Substitutions in a minibinder against a Tol-pal thioesterase

An arginine on one of the target's strands stands out at this site, because the starting binder meets it with both acidic and hydrophobic side chains. The target is the Tol-pal system-associated acyl-CoA thioesterase from Rhodobacterales, possibly just one domain of it, and the binder is a helical miniprotein of 94 residues.

Target: MKKSNFQCRVYYEDTDLAGIVYYANYLKFIERARSEWVRSIGLDQNVLRKDHGLVFAVRKIEADYLKSAKFDDLLTITTELKNKTLVRLKFCQHIYRGNELIFKAILEIVPLAVSGHLMKLPKTIYDKFT

Starting binder: GDEPFDEDNADYHLMTMLHYFDGLAGRLGPVTREEFEAAYRRARRMLPPESHELLDRFYRAIVSGRATSREVDRFSDELQARVAATAAAKRAAQ

Modelled complex:
Amino acid sequence: MKKSNFQCRVYYEDTDLAGIVYYANYLKFIERARSEWVRSIGLDQNVLRKDHGLVFAVRKIEADYLKSAKFDDLLTITTELKNKTLVRLKFCQHIYRGNELIFKAILEIVPLAVSGHLMKLPKTIYDKFT
Amino acid sequence: GDEPFDEDNADYHLMTMLHYFDGLAGRLGPVTREEFEAAYRRARRMLPPESHELLDRFYRAIVSGRATSREVDRFSDELQARVAATAAAKRAAQ
């Protein structure tokens, strides 16, 4: 089961006037981390779209906003695949500031054809999700 | 006649039913009522009889208009576990 770390820094564009991260921007941080996770297993999402007509969509997120992140914080996002089938991928993602857990989410990701229809992962792509 | 059990196709039919409930638009193409009904029938023919009551409850929850997303997701997760168990049992019998 592949687990990866991704770091990002909070910039002013991520925050409100009080200098704390808008709740929706946590979803952008974890999306970047998932994109890097996918890259780390040898998949290029441009190639998936172009050559396989395949995109990924988030079906469901359950998130806990435990502590606020603020400008200039250095965040570490962990990403772990918990379960896979040809039609469902379940991820667990945590965001840390140092040792402090500030956000956690469980996500269900589904493969779609670029037309928007539900698609089974091609076996060769499925096998890369280790 | 019954369809031979195939773990990946069983999962596909169950996910099709779930997408119908989600009513997703935009990024996800909508599942029509016809596609939903077909997925239910195919899943039912493919799954062993001991999973039929759970599948029928999943179906009824979706069409009732009264089930919560959490309830429907619970049915879906339990059915996925039943599919995995059926696949494991069939491998052990060979």
């Amino acid at each position: 089961m592949k687990k990866s770390n991704f770091q990002c820094r909070v910039y002013y564009e991520d925050t409100d006037l009080a200098g704390i991260v808008y709740y929706a921007n946590y979803l952008k941080f974890i999306e970047r981390a998932r994109s890097e996770w996918v890259r780390s297993i040898g998949l290029d999402q441009n190639v998936l779209r172009k050559d396989h007509g395949l995109v990924f969509a988030v079906r469901k997120i359950e998130a806990d906003y435990l502590k606020s992140a603020k400008f200039d914080d250095l965040l570490t996002i962990t990403t772990e695949l918990k379960n896979k089938t040809l039609v469902r991928l379940k991820f667990c993602q945590h965001i840390y500031r140092g040792n402090e857990l500030i956000f956690k989410a469980i996500l269900e990701i589904v493969p779609l054809a670029v037309s928007g229809h539900l698609m089974k992962l091609p076996k060769t792509i499925y096998d890369k999700f280790t | 006649g019954d369809e031979p059990f195939d773990e990946d196709n069983a999962d596909y039919h169950l996910m099709t039913m779930l997408h119908y409930f989600d009513g997703l638009a935009g990024r996800l193409g909508p599942v029509t009522r016809e596609e939903f009904e077909a997925a239910y029938r195919r899943a039912r023919r493919m799954l062993p009889p001991e999973s039929h009551e759970l599948l029928d409850r999943f179906y009824r929850a979706i069409v009732s208009g009264r089930a919560t997303s959490r309830e429907v997701d619970r049915f879906s997760d339990e059915l996925q576990a039943r599919v995995a168990a059926t696949a494991a049992a069939k491998r052990a019998a060979q």

That arginine is the target's R59. The site also offers the basic K60, R88 and K120 and the hydrophobic L86, V87, V110, L112 and L118. The binder faces them with helix 1, the loop after it, and helix 4.

Every structure and outcome here is computed, and none has been confirmed by experiment. Each mutant is built from the incumbent, the best design so far, and compared with it. Substitutions are always in the binder.

1. Y12D/L14F/L18F/R27N changes helix 1 and the following loop. Binder Y12 packs against target V87, L118 and K120, and L18 against target R59, while L14 only grazes target R88 and R27 has no steady partner. In this mutant, the predicted hold on the target is far weaker, and the incumbent stays. No reliable pose emerges. Trading a well-packed aromatic ring for a short acid is a plausible cause, but the substitutions cannot be judged separately.

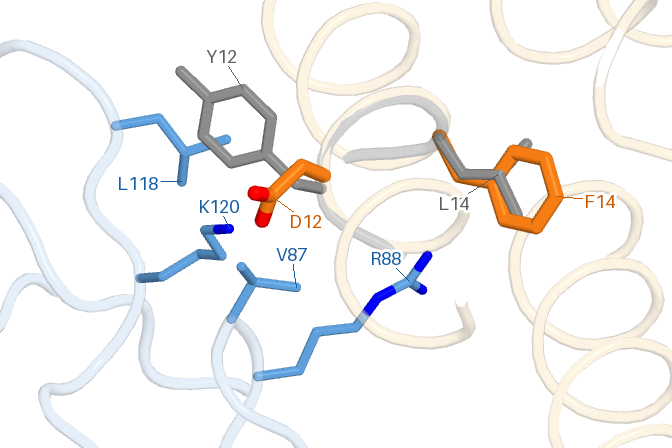
Y12D and L14F laid onto the earlier pose near target V87, R88, L118 and K120, with old side chains gray, new ones orange and target residues blue. Throughout, dashed lines are the polar contacts of just the one model drawn; some don't hold up in repeat predictions, and the text doesn't count them.

2. D8P/D11V/L28F/Q80M spans all three contacting segments. Binder D8 rests on target L86, D11 on T85 and V87, L28 on L112, and Q80 on R88. The combination is predicted to hurt binding badly and is dropped. The binder cannot be placed with confidence. Proline may disturb helix 1, or phenylalanine may crowd the loop, but no single cause is isolated.

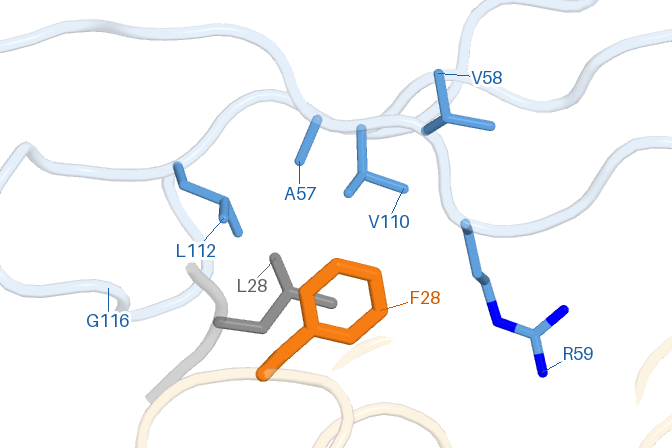
L28F with target A57, V58, R59, V110, L112 and G116.

3. D11H replaces the helix 1 aspartate that lies against target T85 and V87. Predicted affinity turns out about the same, so the incumbent remains. The histidine touches only T85, and binder M15 loses contact with target R88, V110 and L118. The position does not appear to need a negative charge.

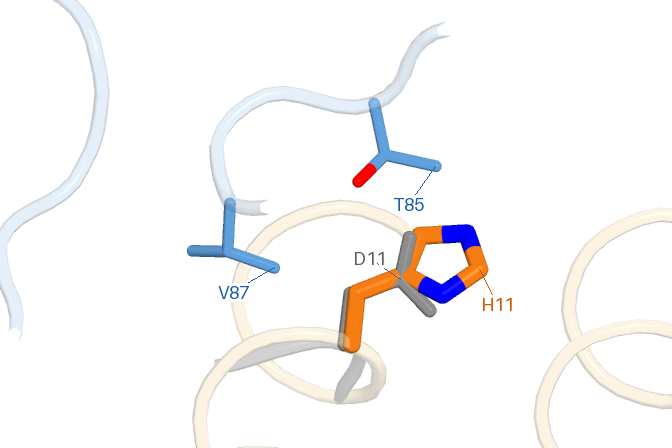
D11H beside target T85 and V87.

4. L28E puts an acid in place of the loop leucine that packs against target L112. The complex is expected to form about as readily, and the substitution is not kept. The glutamate finds no steady partner, while binder H19 gives up target L118 for a hydrogen bond to the backbone of target G116. The leucine's contact seems dispensable, or else the new bond offsets its loss.

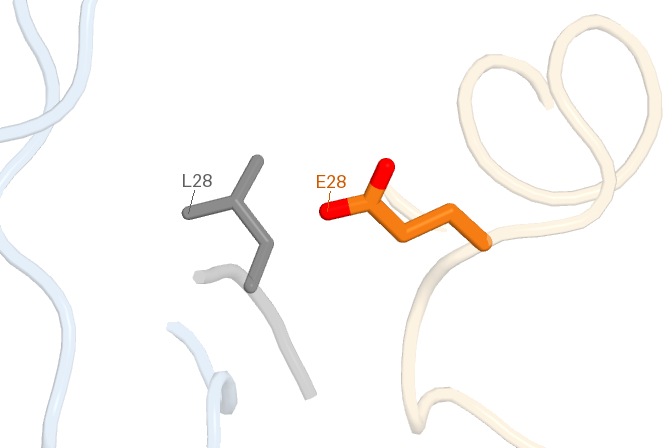
L28E, with the old binder laid onto the new pose and no target residue near enough to draw.

5. N9Q lengthens a helix 1 side chain that hydrogen-bonds to target K120. It leaves the modelled hold essentially as it was, and N9 stays. Glutamine makes the same bond, probably because the flexible lysine can reach an amide at either length.

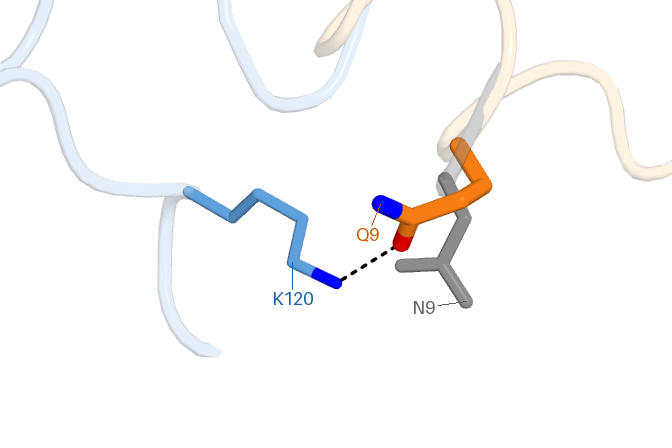
N9Q next to target K120.

6. M15L alters the helix 1 methionine that lies among target V87, R88, V110 and L118. The mutant's predicted hold is weaker, and it is set aside. Its pose is uncertain. Leucine is also hydrophobic, but its branched shape may fit poorly where a slender methionine can bend.

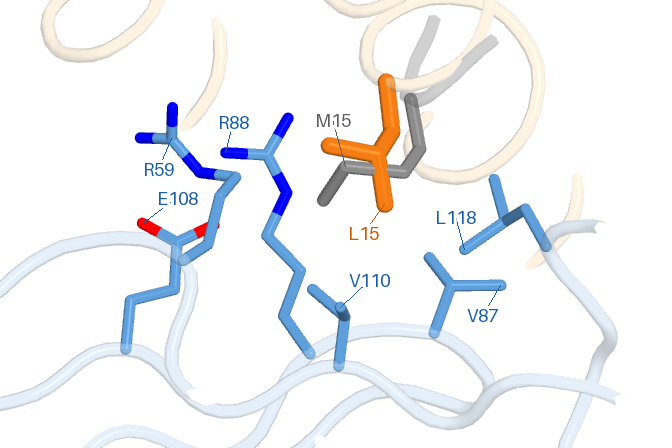
M15L among target R59, V87, R88, E108, V110 and L118.

7. Y12R exchanges the tyrosine lying on target V87, L118 and K120 for a long, basic side chain. This seems to hurt binding in the prediction, so Y12 remains. No dependable pose is found. Arginine probably covers the hydrophobic surface less well, and it would bring a positive charge close to K120.

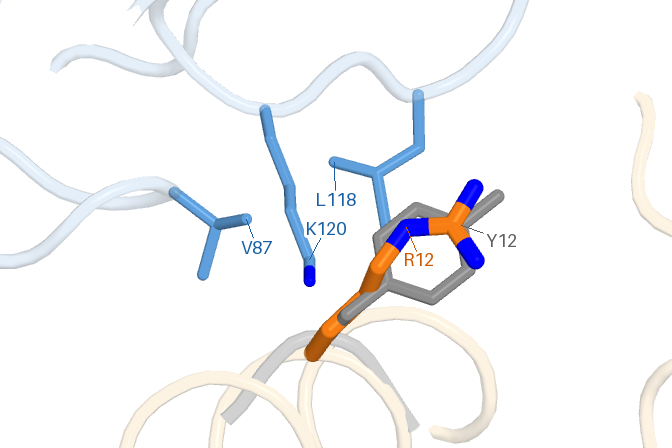
Y12R with target V87, L118 and K120.

8. D22G removes the loop aspartate that forms a salt bridge with target R59. Computed affinity comes out roughly unchanged, and the incumbent stands. Glycine makes no steady contact, but binder M15 and L24 now pack against R59, and L28 reaches target G116. Meanwhile M15 leaves target V87 and H19 leaves L118. This repacking may compensate for the missing bridge.

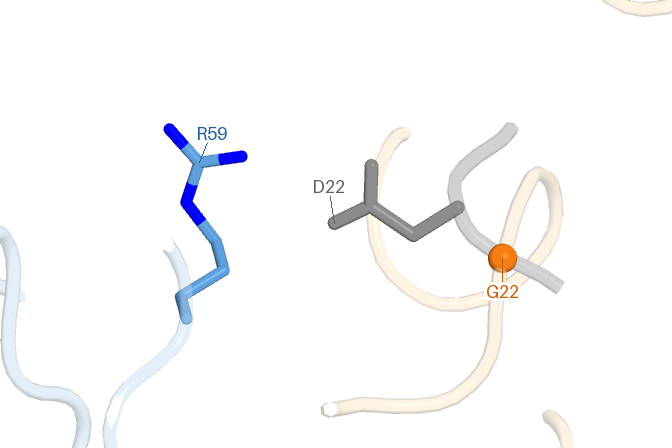
D22G near target R59.

9. D11L/L14I/L18P/Q80R alters helices 1 and 4. Binder D11 touches target T85 and V87, L18 touches R59, Q80 touches R88, and L14 just brushes R88. The complex is predicted to form far less readily, and the mutant is discarded. It has no trustworthy pose. Proline within a helix and arginine beside the target's R88 are both suspects, though neither is tested alone.

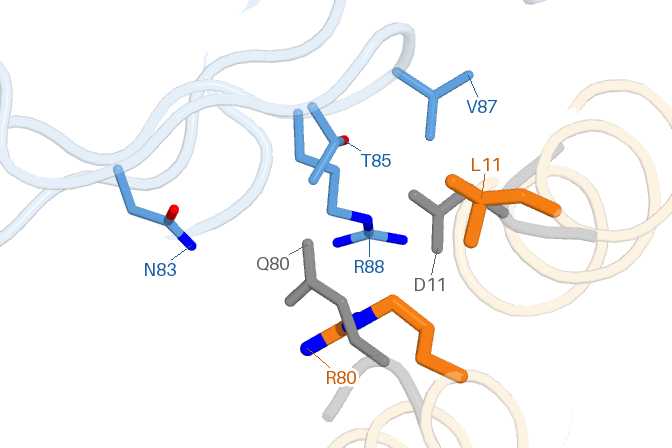
D11L and Q80R with target N83, T85, V87 and R88.

10. S76Y enlarges the helix 4 serine that hydrogen-bonds to target R88. It leaves the predicted hold tighter, and this mutant becomes the incumbent. The tyrosine packs against R88, while binder Q80 loses its contact with that arginine and D73 stops packing on target K60, though its salt bridges remain. An aromatic ring can cover much of an arginine side chain, which is probably worth more here than the serine's hydrogen bond.

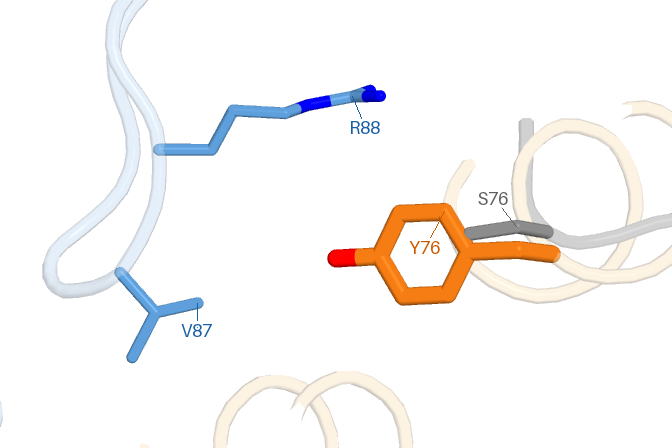
S76Y beside target V87 and R88.

11. D73A removes the helix 4 carboxylate that forms salt bridges with target R59 and K60. In this mutant, the computed hold is far weaker, so D73 is retained. The binder no longer settles into a convincing pose. Unlike D22, this aspartate seems to be an anchor, probably because it balances neighbouring positive charges.

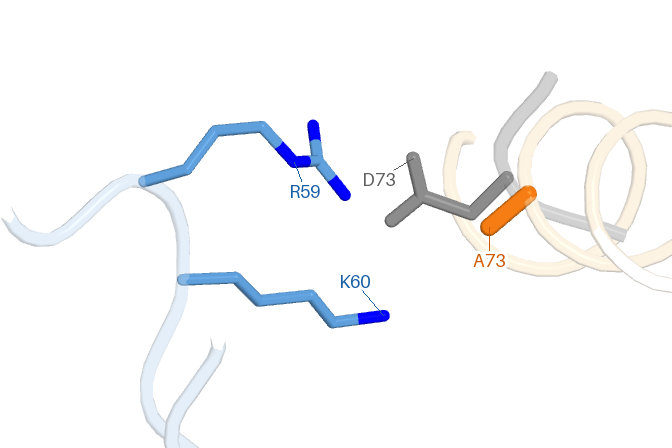
D73A with target R59 and K60.

12. M15A shortens the methionine that contacts target V87, R88, V110 and L118. This seems not to matter for predicted binding, and the incumbent is unchanged. Alanine keeps only V87, but binder H19 gains a hydrogen bond to the backbone of target G116, P30 packs against G116, and D22 packs against R59. Leucine's poorer showing may therefore reflect shape more than lost contacts, although it was tried before S76Y.

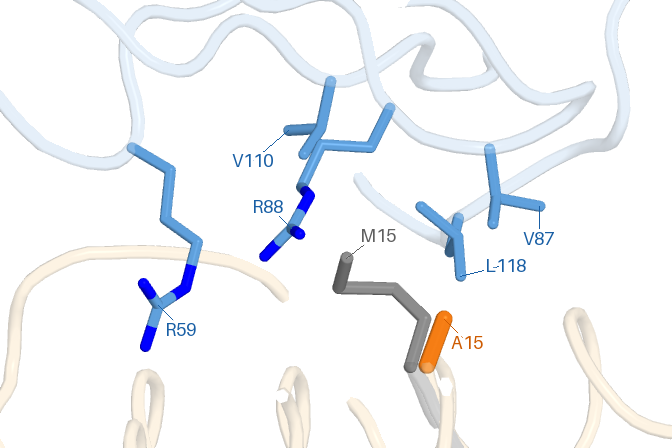
M15A among target R59, V87, R88, V110 and L118.

13. L18Q makes a polar residue of the helix 1 leucine that rests on target R59. Predicted affinity turns out lower, and L18 stays. Glutamine still packs against R59, so the contacts alone do not explain the loss. Leucine may suit the hydrocarbon stretch of the arginine better, or may better support the binder's own fold.

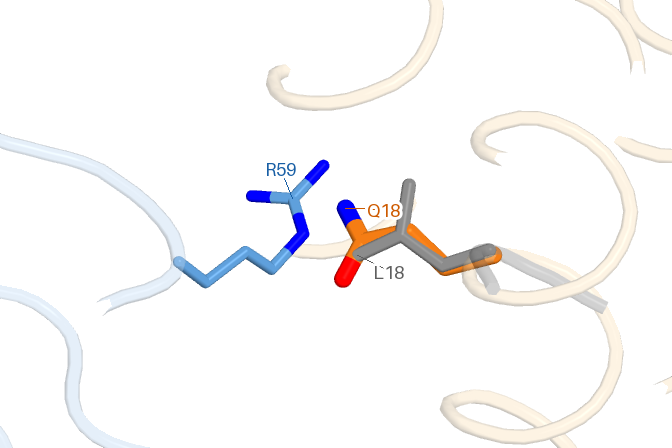
L18Q against target R59.

14. L18D places an acid at the same position, where leucine meets target R59. The complex is expected to form much less readily, and the substitution is rejected. No clear pose results, despite the opposite charges. Together with L18Q, this suggests a need for hydrophobic bulk, and aspartate is also a poor helix former.

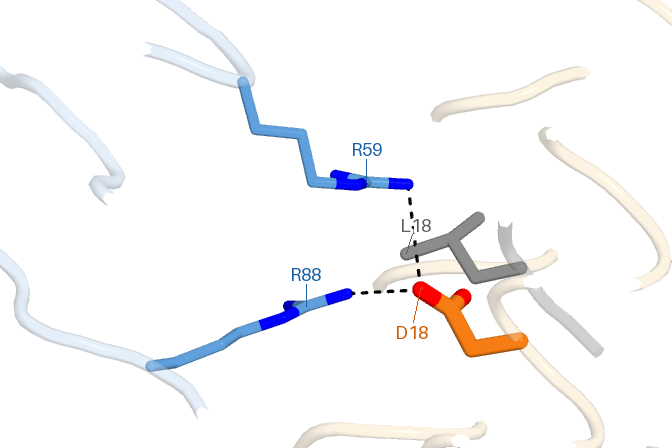
L18D near target R59 and R88.

15. H19F replaces the helix 1 histidine that touches target L118. It tightens the modelled hold and is carried forward with S76Y. Phenylalanine keeps L118 and also reaches target V110 and L112. These strand residues form a hydrophobic patch, which a nonpolar ring probably covers better than a polar imidazole.

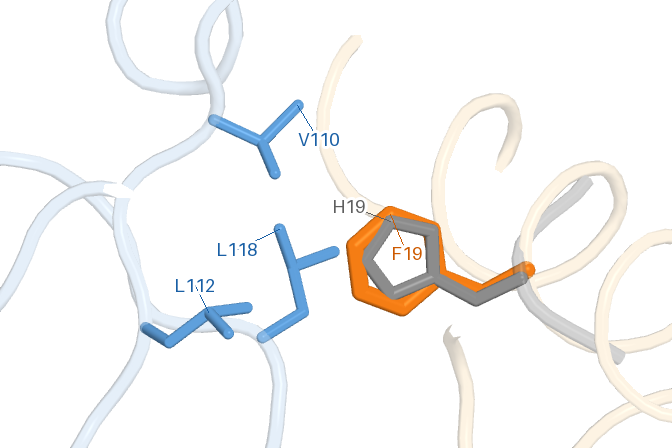
H19F with target V110, L112 and L118.

16. Y12H puts a smaller ring where tyrosine meets target V87, L118 and K120. The mutant's predicted hold is weaker, and the incumbent remains. Histidine touches the same residues, so the difference presumably lies in how well it covers them. As with Y12R, a large and mostly nonpolar ring appears hard to replace.

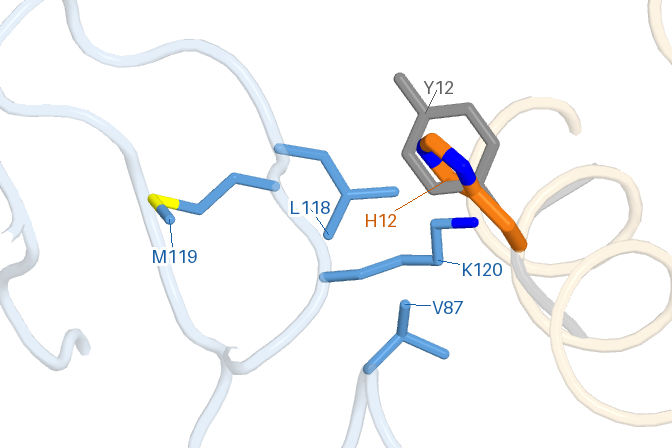
Y12H with target V87, L118, M119 and K120.

17. Q80D shortens and charges the helix 4 glutamine, which in the incumbent rests on target T85. It is predicted to hurt binding severely and is not kept. The aspartate packs against T85, hydrogen-bonds to it and forms a salt bridge with target R88, but the binder's pose shifts. Such a short side chain may reach these partners only at the expense of the fit elsewhere.

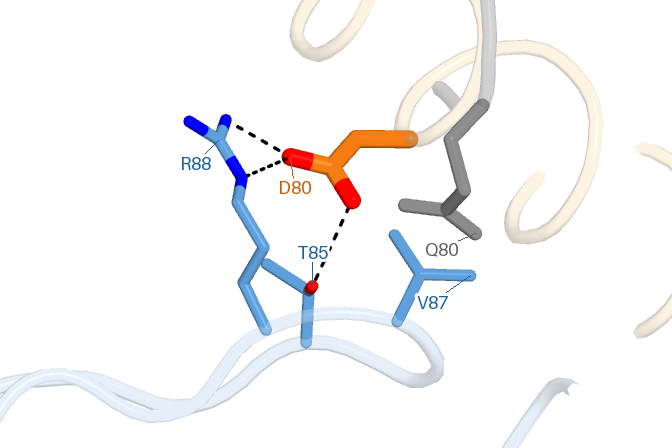
Q80D with target T85, V87 and R88, the old binder laid onto the new pose.

18. F19Y adds a hydroxyl to the ring that packs against target V110, L112 and L118. Computed affinity turns out lower, so F19 stays. Tyrosine keeps L112 and L118 and hydrogen-bonds to the backbone of target G116, but it loses V110, and binder D11 and Q80 both lose target T85. The new bond may draw the ring away from its best position on the patch.

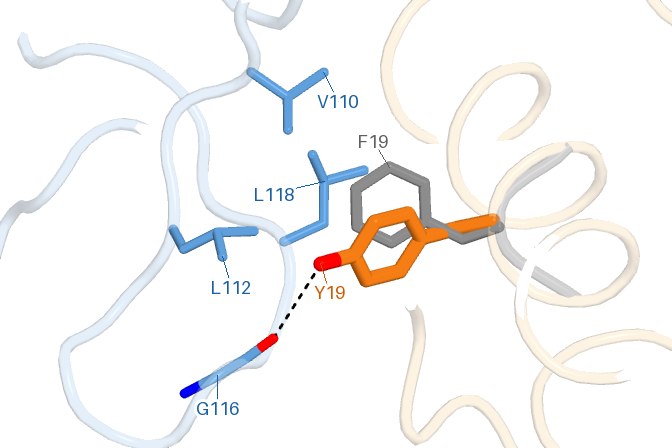
F19Y with target V110, L112, G116 and L118.

19. D11H/H13L/G29A/Q80E changes both contacting helices and the loop. Binder D11 and Q80 rest on target T85, while H13 and G29 have no steady partners. The complex is predicted to form more readily, and this mutant becomes the incumbent. H11 keeps T85, and L13 makes no lasting contact. A29 packs against target G116 and H117 and forms a backbone-to-backbone hydrogen bond with G116, while binder L24 gains target R59. E80 keeps T85, hydrogen-bonds to target N83 and forms a salt bridge with R88, perhaps reaching more comfortably than aspartate. D11H alone made little difference earlier, but the gain cannot be assigned to any one substitution.

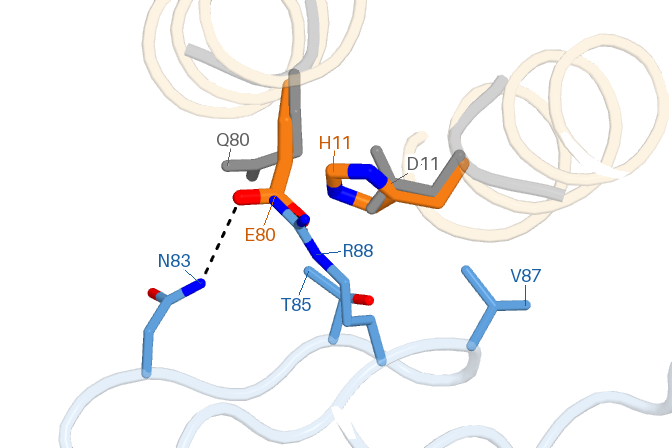
Q80E and D11H with target N83, T85, V87 and R88.

The best design overall carries D11H/H13L/H19F/G29A/S76Y/Q80E. Its interface is modelled with confidence, and it is predicted to bind far better than the starting binder.

Final binder: GDEPFDEDNAHYLLMTMLFYFDGLAGRLAPVTREEFEAAYRRARRMLPPESHELLDRFYRAIVSGRATSREVDRFYDELEARVAATAAAKRAAQ

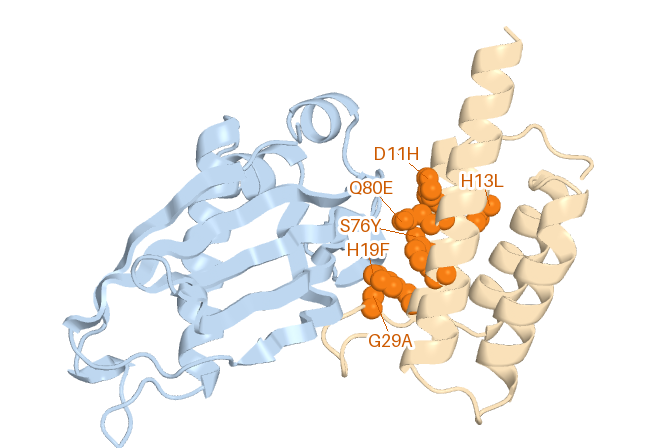
The whole final complex, with the target pale blue, the binder pale orange and the side chains that differ from the start as orange spheres.

Against this target, the predictions favor nonpolar packing backed by a well-placed acid. On binder helix 1, they favor tyrosine at 12 over target V87, L118 and K120, leucine at 18 against R59, and phenylalanine at 19 on the V110, L112 and L118 patch. On helix 4, they favor aspartate at 73 for target R59 and K60, and tyrosine at 76 against R88. Glutamate at 80 and alanine at 29 add plausible contacts, but are supported only as part of a group. Binder positions 9, 11, 22 and 28 tolerate the single substitutions tried, and 15 tolerates alanine.

The predictions argue against removing the acid at 73, polar residues at 18, arginine or histidine at 12, leucine at 15, tyrosine at 19 and aspartate at 80. Even on this basic surface, an added salt bridge or hydrogen bond does not ensure better predicted binding, particularly when the surrounding fit changes with it.